The target is the putative phosphatase C-terminal domain of a histone macro H2A1-like protein from Bacillota.

Target sequence: MDYKPSKTTALAFAFALELDVDETKDFIGRAGFALSHSSKFDVIVEYFLVNRNYDVFELNEVLFAFDQPLIGA

Starting antibody Fv, numbered sequentially along each chain: VH: EVQLLESGGGLVQPGGSLRLSCAASGFTFDDYGMSWVRQAPGKGLEWVSAIKWNGRSTYYADSVKGRFTISRDNSKNTLYLQMNSLRAEDTAVYYCVKDLLGFYYSDSDEDTSWGRGTTVTVSS VL: QSVLTQPPSVSEAPGQRVTIACSGSSSNIGIIFVSWYQQLPGKAPTLLIYYDDSRASGVSDRFSGSKSGTSASLAISGLQSEDEADYYCAAFDINKKEIVFGGGTKVTVL

Predicted complex (target, then binder):
Amino acid sequence: MDYKPSKTTALAFAFALELDVDETKDFIGRAGFALSHSSKFDVIVEYFLVNRNYDVFELNEVLFAFDQPLIGA
Amino acid sequence: EVQLLESGGGLVQPGGSLRLSCAASGFTFDDYGMSWVRQAPGKGLEWVSAIKWNGRSTYYADSVKGRFTISRDNSKNTLYLQMNSLRAEDTAVYYCVKDLLGFYYSDSDEDTSWGRGTTVTVSS
Amino acid sequence: QSVLTQPPSVSEAPGQRVTIACSGSSSNIGIIFVSWYQQLPGKAPTLLIYYDDSRASGVSDRFSGSKSGTSASLAISGLQSEDEADYYCAAFDINKKEIVFGGGTKVTVL
């Protein structure tokens, strides 16, 4: 089986590379993932990307507060 | 229909204790974090405490830390606030709140829901 | 004192527009979205705006939210007597690990 990262792992790479919203959607899309507006996780992640806030520690503090999975898990 | 019914308020002397309860119905209680928010007479809203869906993480405003304890019993769909060492400044209406900073989904009939509140008066 | 700062009151004539400012910091409004609550006289608060600018179910399009930097704003256009209420902004503060409210703004329709 070829390696396929989890969505949270793919997003961790996107944040580390400081990809903008469009680049991130393209990057994770190659692994079969998307960001949608029907999930608290996706809305919070997109908010950070739109605002160009790539601080994963801050992102994870917010994700934790909203009972969402953490990036890089 | 979401319903939140607070009880346990009353008149108490400074230094006393009260236990507030919030009976929840109309939703899957253990899917949501819960909060207590209070409002002193003629004043604004003040967040008091929150608890995660599974009861394993609790949060408190600095003004109540060490005196108040939030808990939940998911088998009884009930949220609690144990208030010890009460002070005059704790006088307020206490609201039970479902998912205070929650995300509204298009497939849900309910927004963030607040109870009617229960009144706590701390006076000599 | 409230962590988020709002004017204590605003007023305008019917049909006009009012704007309520909510000033925060880089640890709350500057990092994640803000919500707005409406509290009608004698009632519990209800959600008005979430995600900075999204209206809750059943909320009129006369209400709009916006955000710039560490400040958020609620606007009410076409002001009506039923809009008389207290309005609160709320956000998560990453440093306190608390939900913080503004002090509230009383809207009066003249």

All structures here are models, and every effect on binding is a computed estimate that no experiment has tested.

## Variant 1

Do heavy Lys52 to Arg and light Phe33 to Glu bring about stronger predicted binding than that of the starting design?

Result: No, predicted binding weakens greatly, and the starting sequence remains the working design.

Heavy Lys52 forms a salt bridge with target Asp67, which arginine could in principle preserve. Light Phe33 rests against target Ile44, Tyr47 and Phe66, an oily patch poorly suited to a charged glutamate. That mismatch is the likelier cause, though the variant has no reliable pose to confirm it.

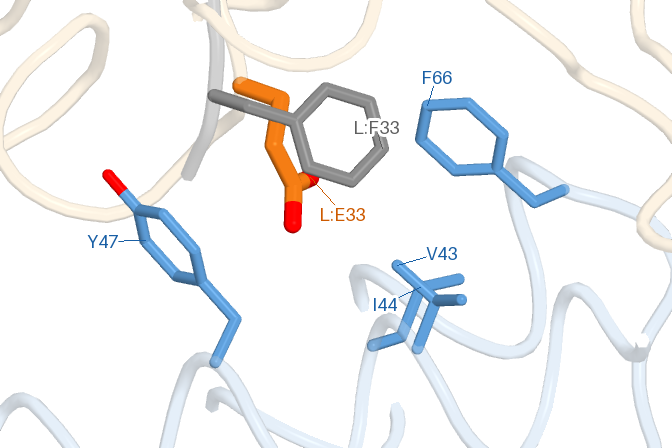
Light Phe33 to Glu beside target Ile44, Tyr47 and Phe66, with the old side chain gray, the new one orange and target residues blue. Each close-up shows one of several predicted models, with close polar atoms joined by dashes; some don't hold up in repeat predictions, and the text doesn't count them.

## Variant 2

With light Ile31 to Val and light Ile32 to Tyr, is the variant predicted to bind less well than the working design?

Result: Yes, far less well, and neither substitution is kept.

Light Ile31 lies against target Phe48 and Glu58, and light Ile32 against target Ile44, Tyr47 and Val62. Valine shortens one side chain while tyrosine greatly enlarges the other. Lost contact or crowding could be responsible, but the model cannot place this variant with confidence.

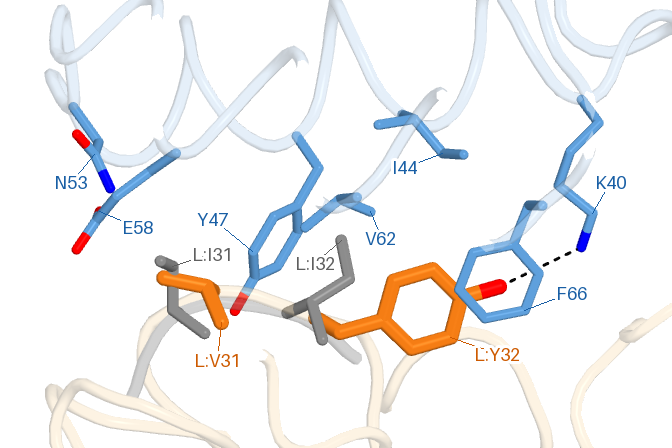
Light Ile31 to Val and Ile32 to Tyr near target Ile44, Tyr47, Glu58 and Val62.

## Variant 3

Are heavy Ser57 to Met and light Tyr51 to Trp expected to weaken the interaction between binder and target?

Result: Yes, the modelled interaction weakens, so the working design stands.

Heavy Ser57 has no consistent target contact, while light Tyr51 leans on target Val43. Tryptophan's double ring may fit that spot less easily, although no dependable pose shows where either new side chain goes.

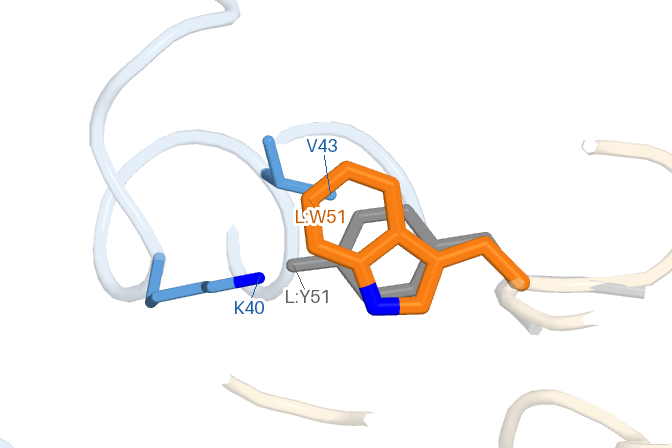
Light Tyr51 to Trp near target Lys40 and Val43.

## Variant 4

Do heavy Leu101 to Phe and light Ile94 to Asp strengthen predicted binding?

Result: No, predicted binding falls sharply, and both are dropped.

Heavy Leu101 only grazes target Phe66. Light Ile94 packs against target Glu58 and Glu61, so aspartate puts a negative charge beside two others. Repulsion is plausible, but the pose is uncertain and the bulkier phenylalanine may contribute.

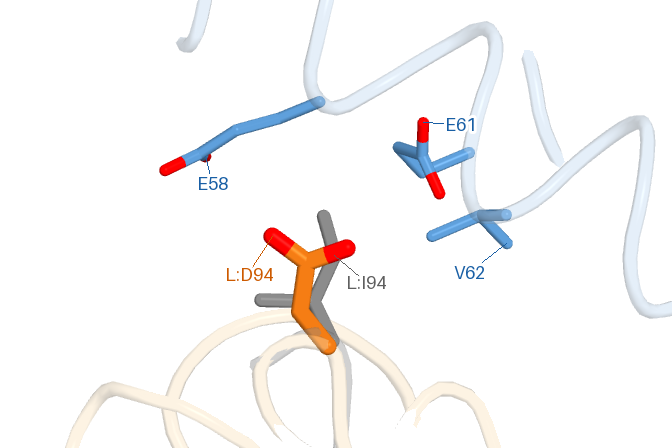
Light Ile94 to Asp near target Glu58, Glu61 and Val62.

## Variant 5

Is a variant with heavy Asp99 to Met and heavy Tyr105 to Phe expected to bind less well?

Result: Yes, it is predicted to bind less well and is set aside.

Heavy Tyr105 lies against target Lys40, and phenylalanine keeps its ring but lacks its hydroxyl. Heavy Asp99 makes no lasting target contact, though it could help shape CDR-H3. With no trustworthy new pose, the contacts leave the loss unexplained.

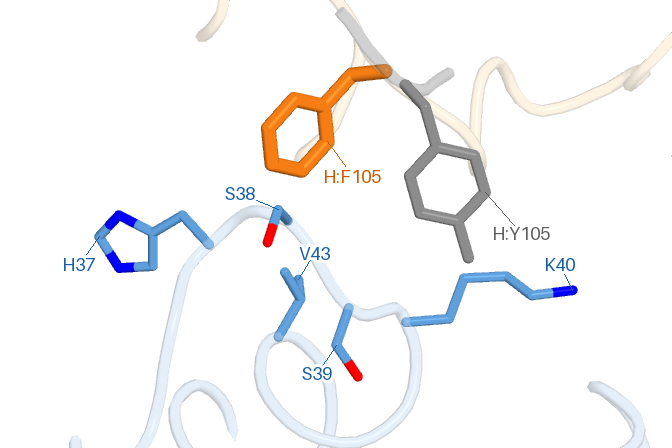
Heavy Tyr105 to Phe near target Ser38, Ser39 and Lys40.

## Variant 6

Do heavy Gly102 to Ser and light Asp52 to Val weaken the modelled interaction?

Result: Yes, the predicted interaction is weaker, and the working design is unchanged.

Light Asp52 touches and hydrogen-bonds to target Tyr47, a bond that valine's side chain cannot make. Heavy Gly102 brushes target Lys40, and serine permits fewer backbone shapes than glycine. Either could matter, and the variant's placement is unresolved.

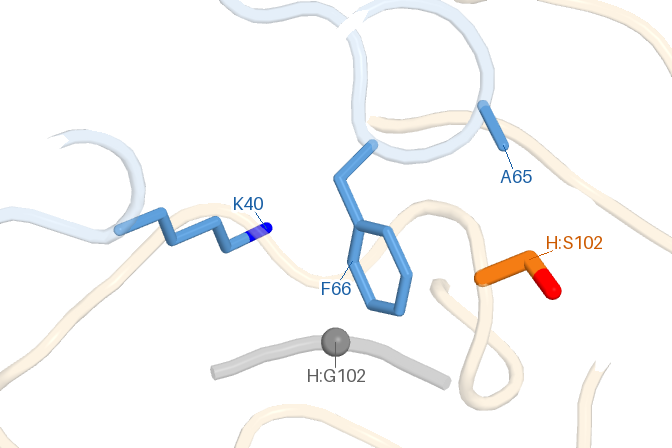
Heavy Gly102 to Ser near target Lys40, Ala65 and Phe66.

## Variant 7

Do heavy Phe103 to Leu and light Phe92 to Trp bring about stronger predicted binding?

Result: Yes, stronger binding is predicted, and this becomes the working design.

Heavy Phe103 has no stable target contact, whereas leucine settles against target Ala65 and Phe66. Light Phe92 packs only against target Ala65, while the broader tryptophan also reaches Glu61 and Val62. Both appear to cover this largely nonpolar helix face better, so neither earns sole credit.

Light Ile32 also gains contact with target Phe66 as light Phe33 loses it. Heavy Lys52 stops packing against target Asp67 but keeps its salt bridge, and light Asp52 no longer packs against target Tyr47.

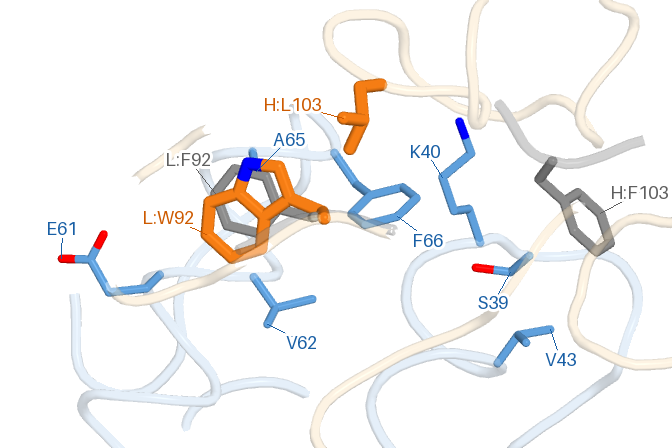
Heavy Phe103 to Leu and light Phe92 to Trp near target Glu61, Val62, Ala65 and Phe66.

## Variant 8

With heavy Lys52 to Leu, Tyr104 to Trp and Ser106 to His, plus light Trp92 to Phe, is the variant predicted to bind less well?

Result: Yes, much less well, so the working design stays.

Leucine cannot keep the salt bridge to target Asp67, and phenylalanine gives up tryptophan's reach. Heavy Tyr104 packs against target Ala65 and shares a backbone hydrogen bond with it, while heavy Ser106 skims target Lys40 and Phe66 through Gln68. Larger rings might crowd both sites, but no convincing pose emerges to apportion the loss.

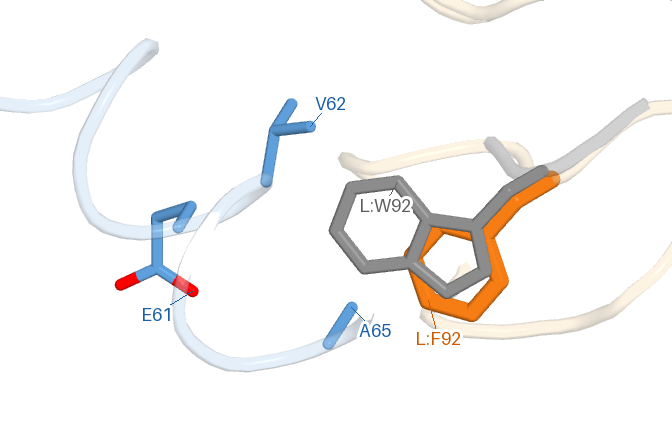
Light Trp92 to Phe near target Glu61, Val62 and Ala65.

## Variant 9

Are heavy Asn54 to Asp and light Asp93 to Ser expected to weaken the interaction?

Result: No, the predicted interaction tightens, and both join the working design.

Neither position consistently touches the target, before or after. An indirect effect on loop shape or charge distribution is possible, but the contacts do not explain the gain.

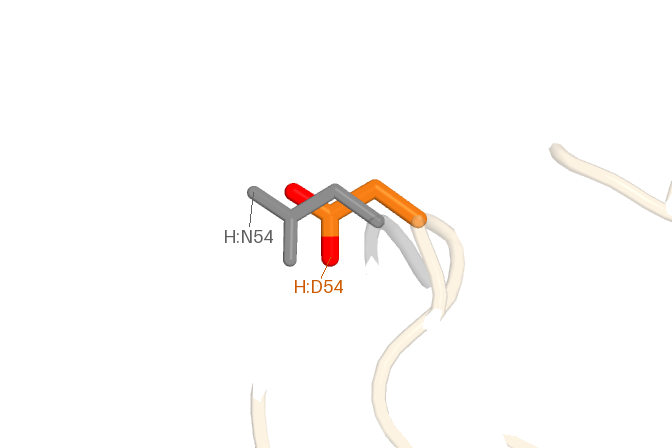
Heavy Asn54 to Asp, with no target residue close enough to draw.

## Variant 10

Do heavy Lys52 to Arg, Asp99 to Asn and Ser108 to Asp, with light Ser54 to Gln, strengthen predicted binding?

Result: Yes, modelled binding is stronger, and all four are carried forward.

Heavy Arg52 preserves the salt bridge to target Asp67, and heavy Ser106 now packs against that aspartate. Heavy Ser108 brushes target Lys40, while aspartate there also brushes Ser38 and Ser39 and may suit the lysine's positive charge. Heavy 99 and light 54 remain without firm contacts. No substitution is isolated, but arginine's tolerance here casts further suspicion on light Glu33 in variant 1.

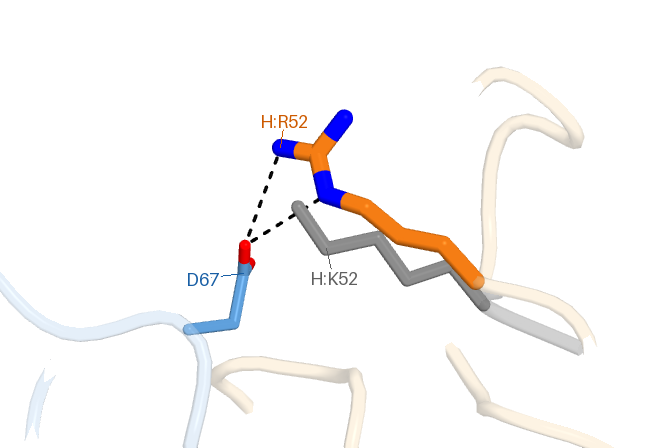
Heavy Lys52 to Arg beside target Asp67.

## Variant 11

Is a variant with heavy Tyr104 to Pro and heavy Tyr105 to Arg expected to bind less well?

Result: Yes, predicted binding is far poorer, and both are discarded.

The binder shifts. Heavy Pro104 lies against target Val43, giving up tyrosine's packing and backbone hydrogen bond with Ala65. Heavy Arg105 merely grazes target Ser38 and Lys40, losing a backbone hydrogen bond to the latter. Proline's rigidity and arginine's charge near a lysine may both disturb the loop.

Hydrogen bonds from heavy Trp53 to target Asp67 and heavy Gly102 to target Lys40 also vanish. New contacts, including a hydrogen bond from light Asp52 to target Tyr47, apparently cannot compensate.

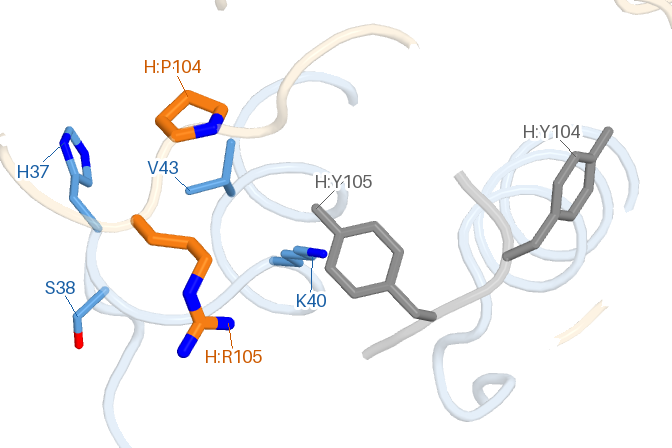
Heavy Tyr104 to Pro and Tyr105 to Arg near target Ser38, Lys40 and Val43.

## Variant 12

Do heavy Asn99 to Asp and Leu103 to Phe, with light Phe33 to Glu and Trp92 to Phe, weaken the modelled interaction?

Result: Yes, it weakens greatly in the prediction, and none is kept.

Three substitutions restore starting residues, including the two whose replacements cover target Ala65. The fourth again puts a charge where light Phe33 meets hydrophobic residues, now target Val43, Ile44 and Tyr47. Poorer nonpolar packing is a reasonable inference, though no reliable pose supports it.

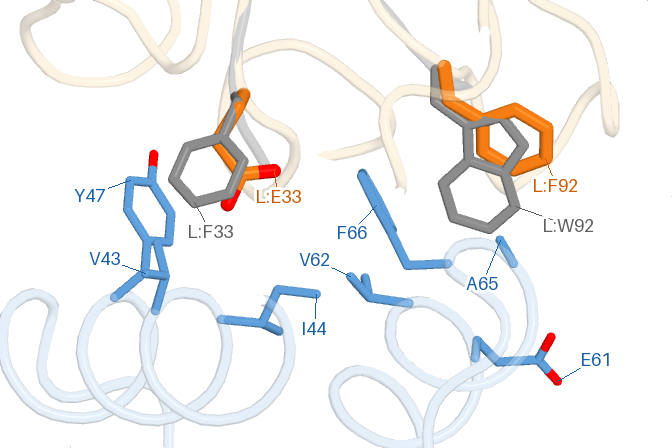
Light Phe33 to Glu and Trp92 to Phe near target Ile44, Tyr47, Val62 and Ala65.

## Variant 13

Do heavy Tyr105 to Leu and light Tyr51 to Phe bring about stronger predicted binding?

Result: No, predicted binding drops steeply, and the working design holds.

Light Phe51 rests on target Val43 just as tyrosine does. Heavy Leu105 packs against target Lys40 but loses the backbone hydrogen bond to it. The pose moves, and heavy Leu103 and Tyr104 both let go of target Ala65. This suggests that heavy Tyr105 helps position the loop, although the light substitution may share responsibility.

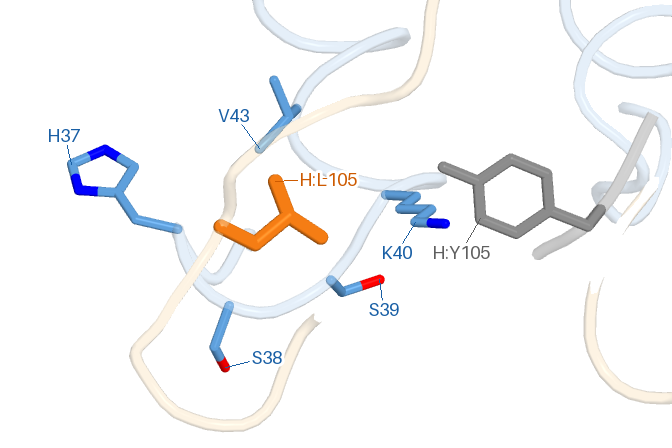
Heavy Tyr105 to Leu near target Ser38, Ser39 and Lys40.

## Variant 14

With heavy Leu103 to Ile and heavy Ser106 to Asp, is the variant predicted to bind less well?

Result: Yes, far less well, and it is not adopted.

Heavy Ser106 sits against target Asp67 and makes a backbone hydrogen bond with Gln68, so aspartate risks repulsion from Asp67. Isoleucine branches closer to the backbone than leucine and may fit target Ala65 and Phe66 less neatly. Both ideas are tentative because the model finds no secure placement.

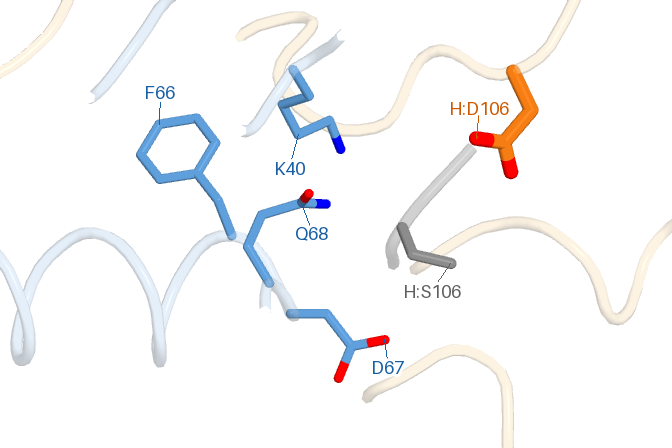
Heavy Ser106 to Asp near target Lys40, Asp67 and Gln68.

## Variant 15

Are heavy Arg52 to Ser, Leu101 to Met and Leu103 to Ile, with light Asp52 to Tyr, expected to weaken the interaction?

Result: Yes, the computed interaction is much weaker, and all four are dropped.

Heavy Ser52 loses the salt bridge to target Asp67, and heavy Ile103 keeps target Phe66 but loses Ala65. Heavy Met101 grazes target Phe66 as leucine does, while light 52 trades a faint touch on target Tyr47 for one on Val43.

Heavy Ser106 also loses its bond to target Gln68, and light Ile32 leaves target Val62 and Phe66. These losses probably outweigh the new packing by light Phe33 and Tyr51.

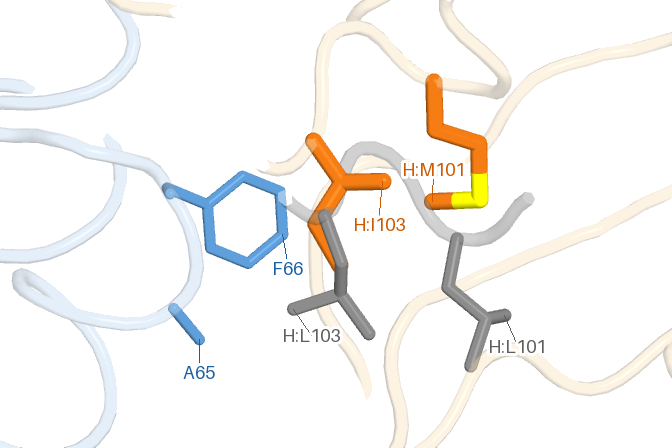
Heavy Leu103 to Ile and Leu101 to Met near target Ala65 and Phe66.

## What the predictions favor

The best design is variant 10, which includes the substitutions of variants 7 and 9. Its predicted binding is far stronger than that of the start, with moderate confidence in the modelled interface.

Final sequence: VH: EVQLLESGGGLVQPGGSLRLSCAASGFTFDDYGMSWVRQAPGKGLEWVSAIRWDGRSTYYADSVKGRFTISRDNSKNTLYLQMNSLRAEDTAVYYCVKNLLGLYYSDDDEDTSWGRGTTVTVSS VL: QSVLTQPPSVSEAPGQRVTIACSGSSSNIGIIFVSWYQQLPGKAPTLLIYYDDQRASGVSDRFSGSKSGTSASLAISGLQSEDEADYYCAAWSINKKEIVFGGGTKVTVL

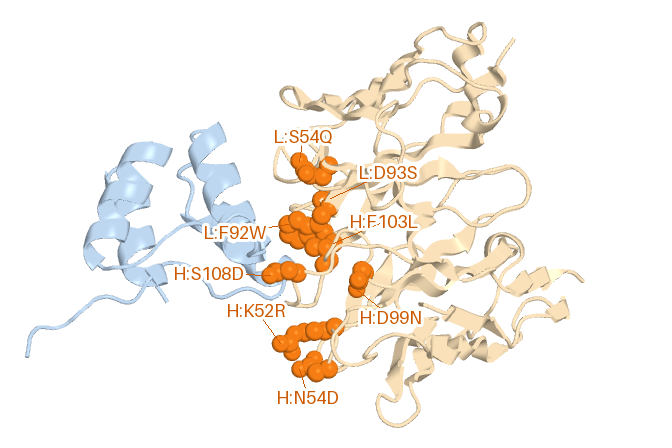
The final complex, with the target pale blue, the binder pale orange and side chains that differ from the start as orange spheres.

The predictions favor hydrophobic cover for the target's helices. Light Ile32, Phe33 and Tyr51 together cover target Val43, Ile44, Tyr47, Val62 and Phe66, while light Trp92 and heavy Leu103 meet at target Ala65. Light Ile31 and Ile94 supply uncharged packing at target Glu58.

They also favor positive partners for target acids: heavy Arg52 for Asp67 and light Lys97 for Glu61. Hydrogen bonds join heavy Trp53 to target Asp67 and light Lys67 to target Tyr47. CDR-H3, with glycine at 102, tyrosines at 104 and 105 and serine at 106, makes backbone hydrogen bonds with target Lys40, Ala65 and Gln68.

Since substitutions always come in groups, the warnings are inferences. The models disfavor acids at light 33, light 94 and heavy 106, bulk at light 32, loss of the positive charge at heavy 52, and replacements that unsettle the heavy 102 to 106 loop.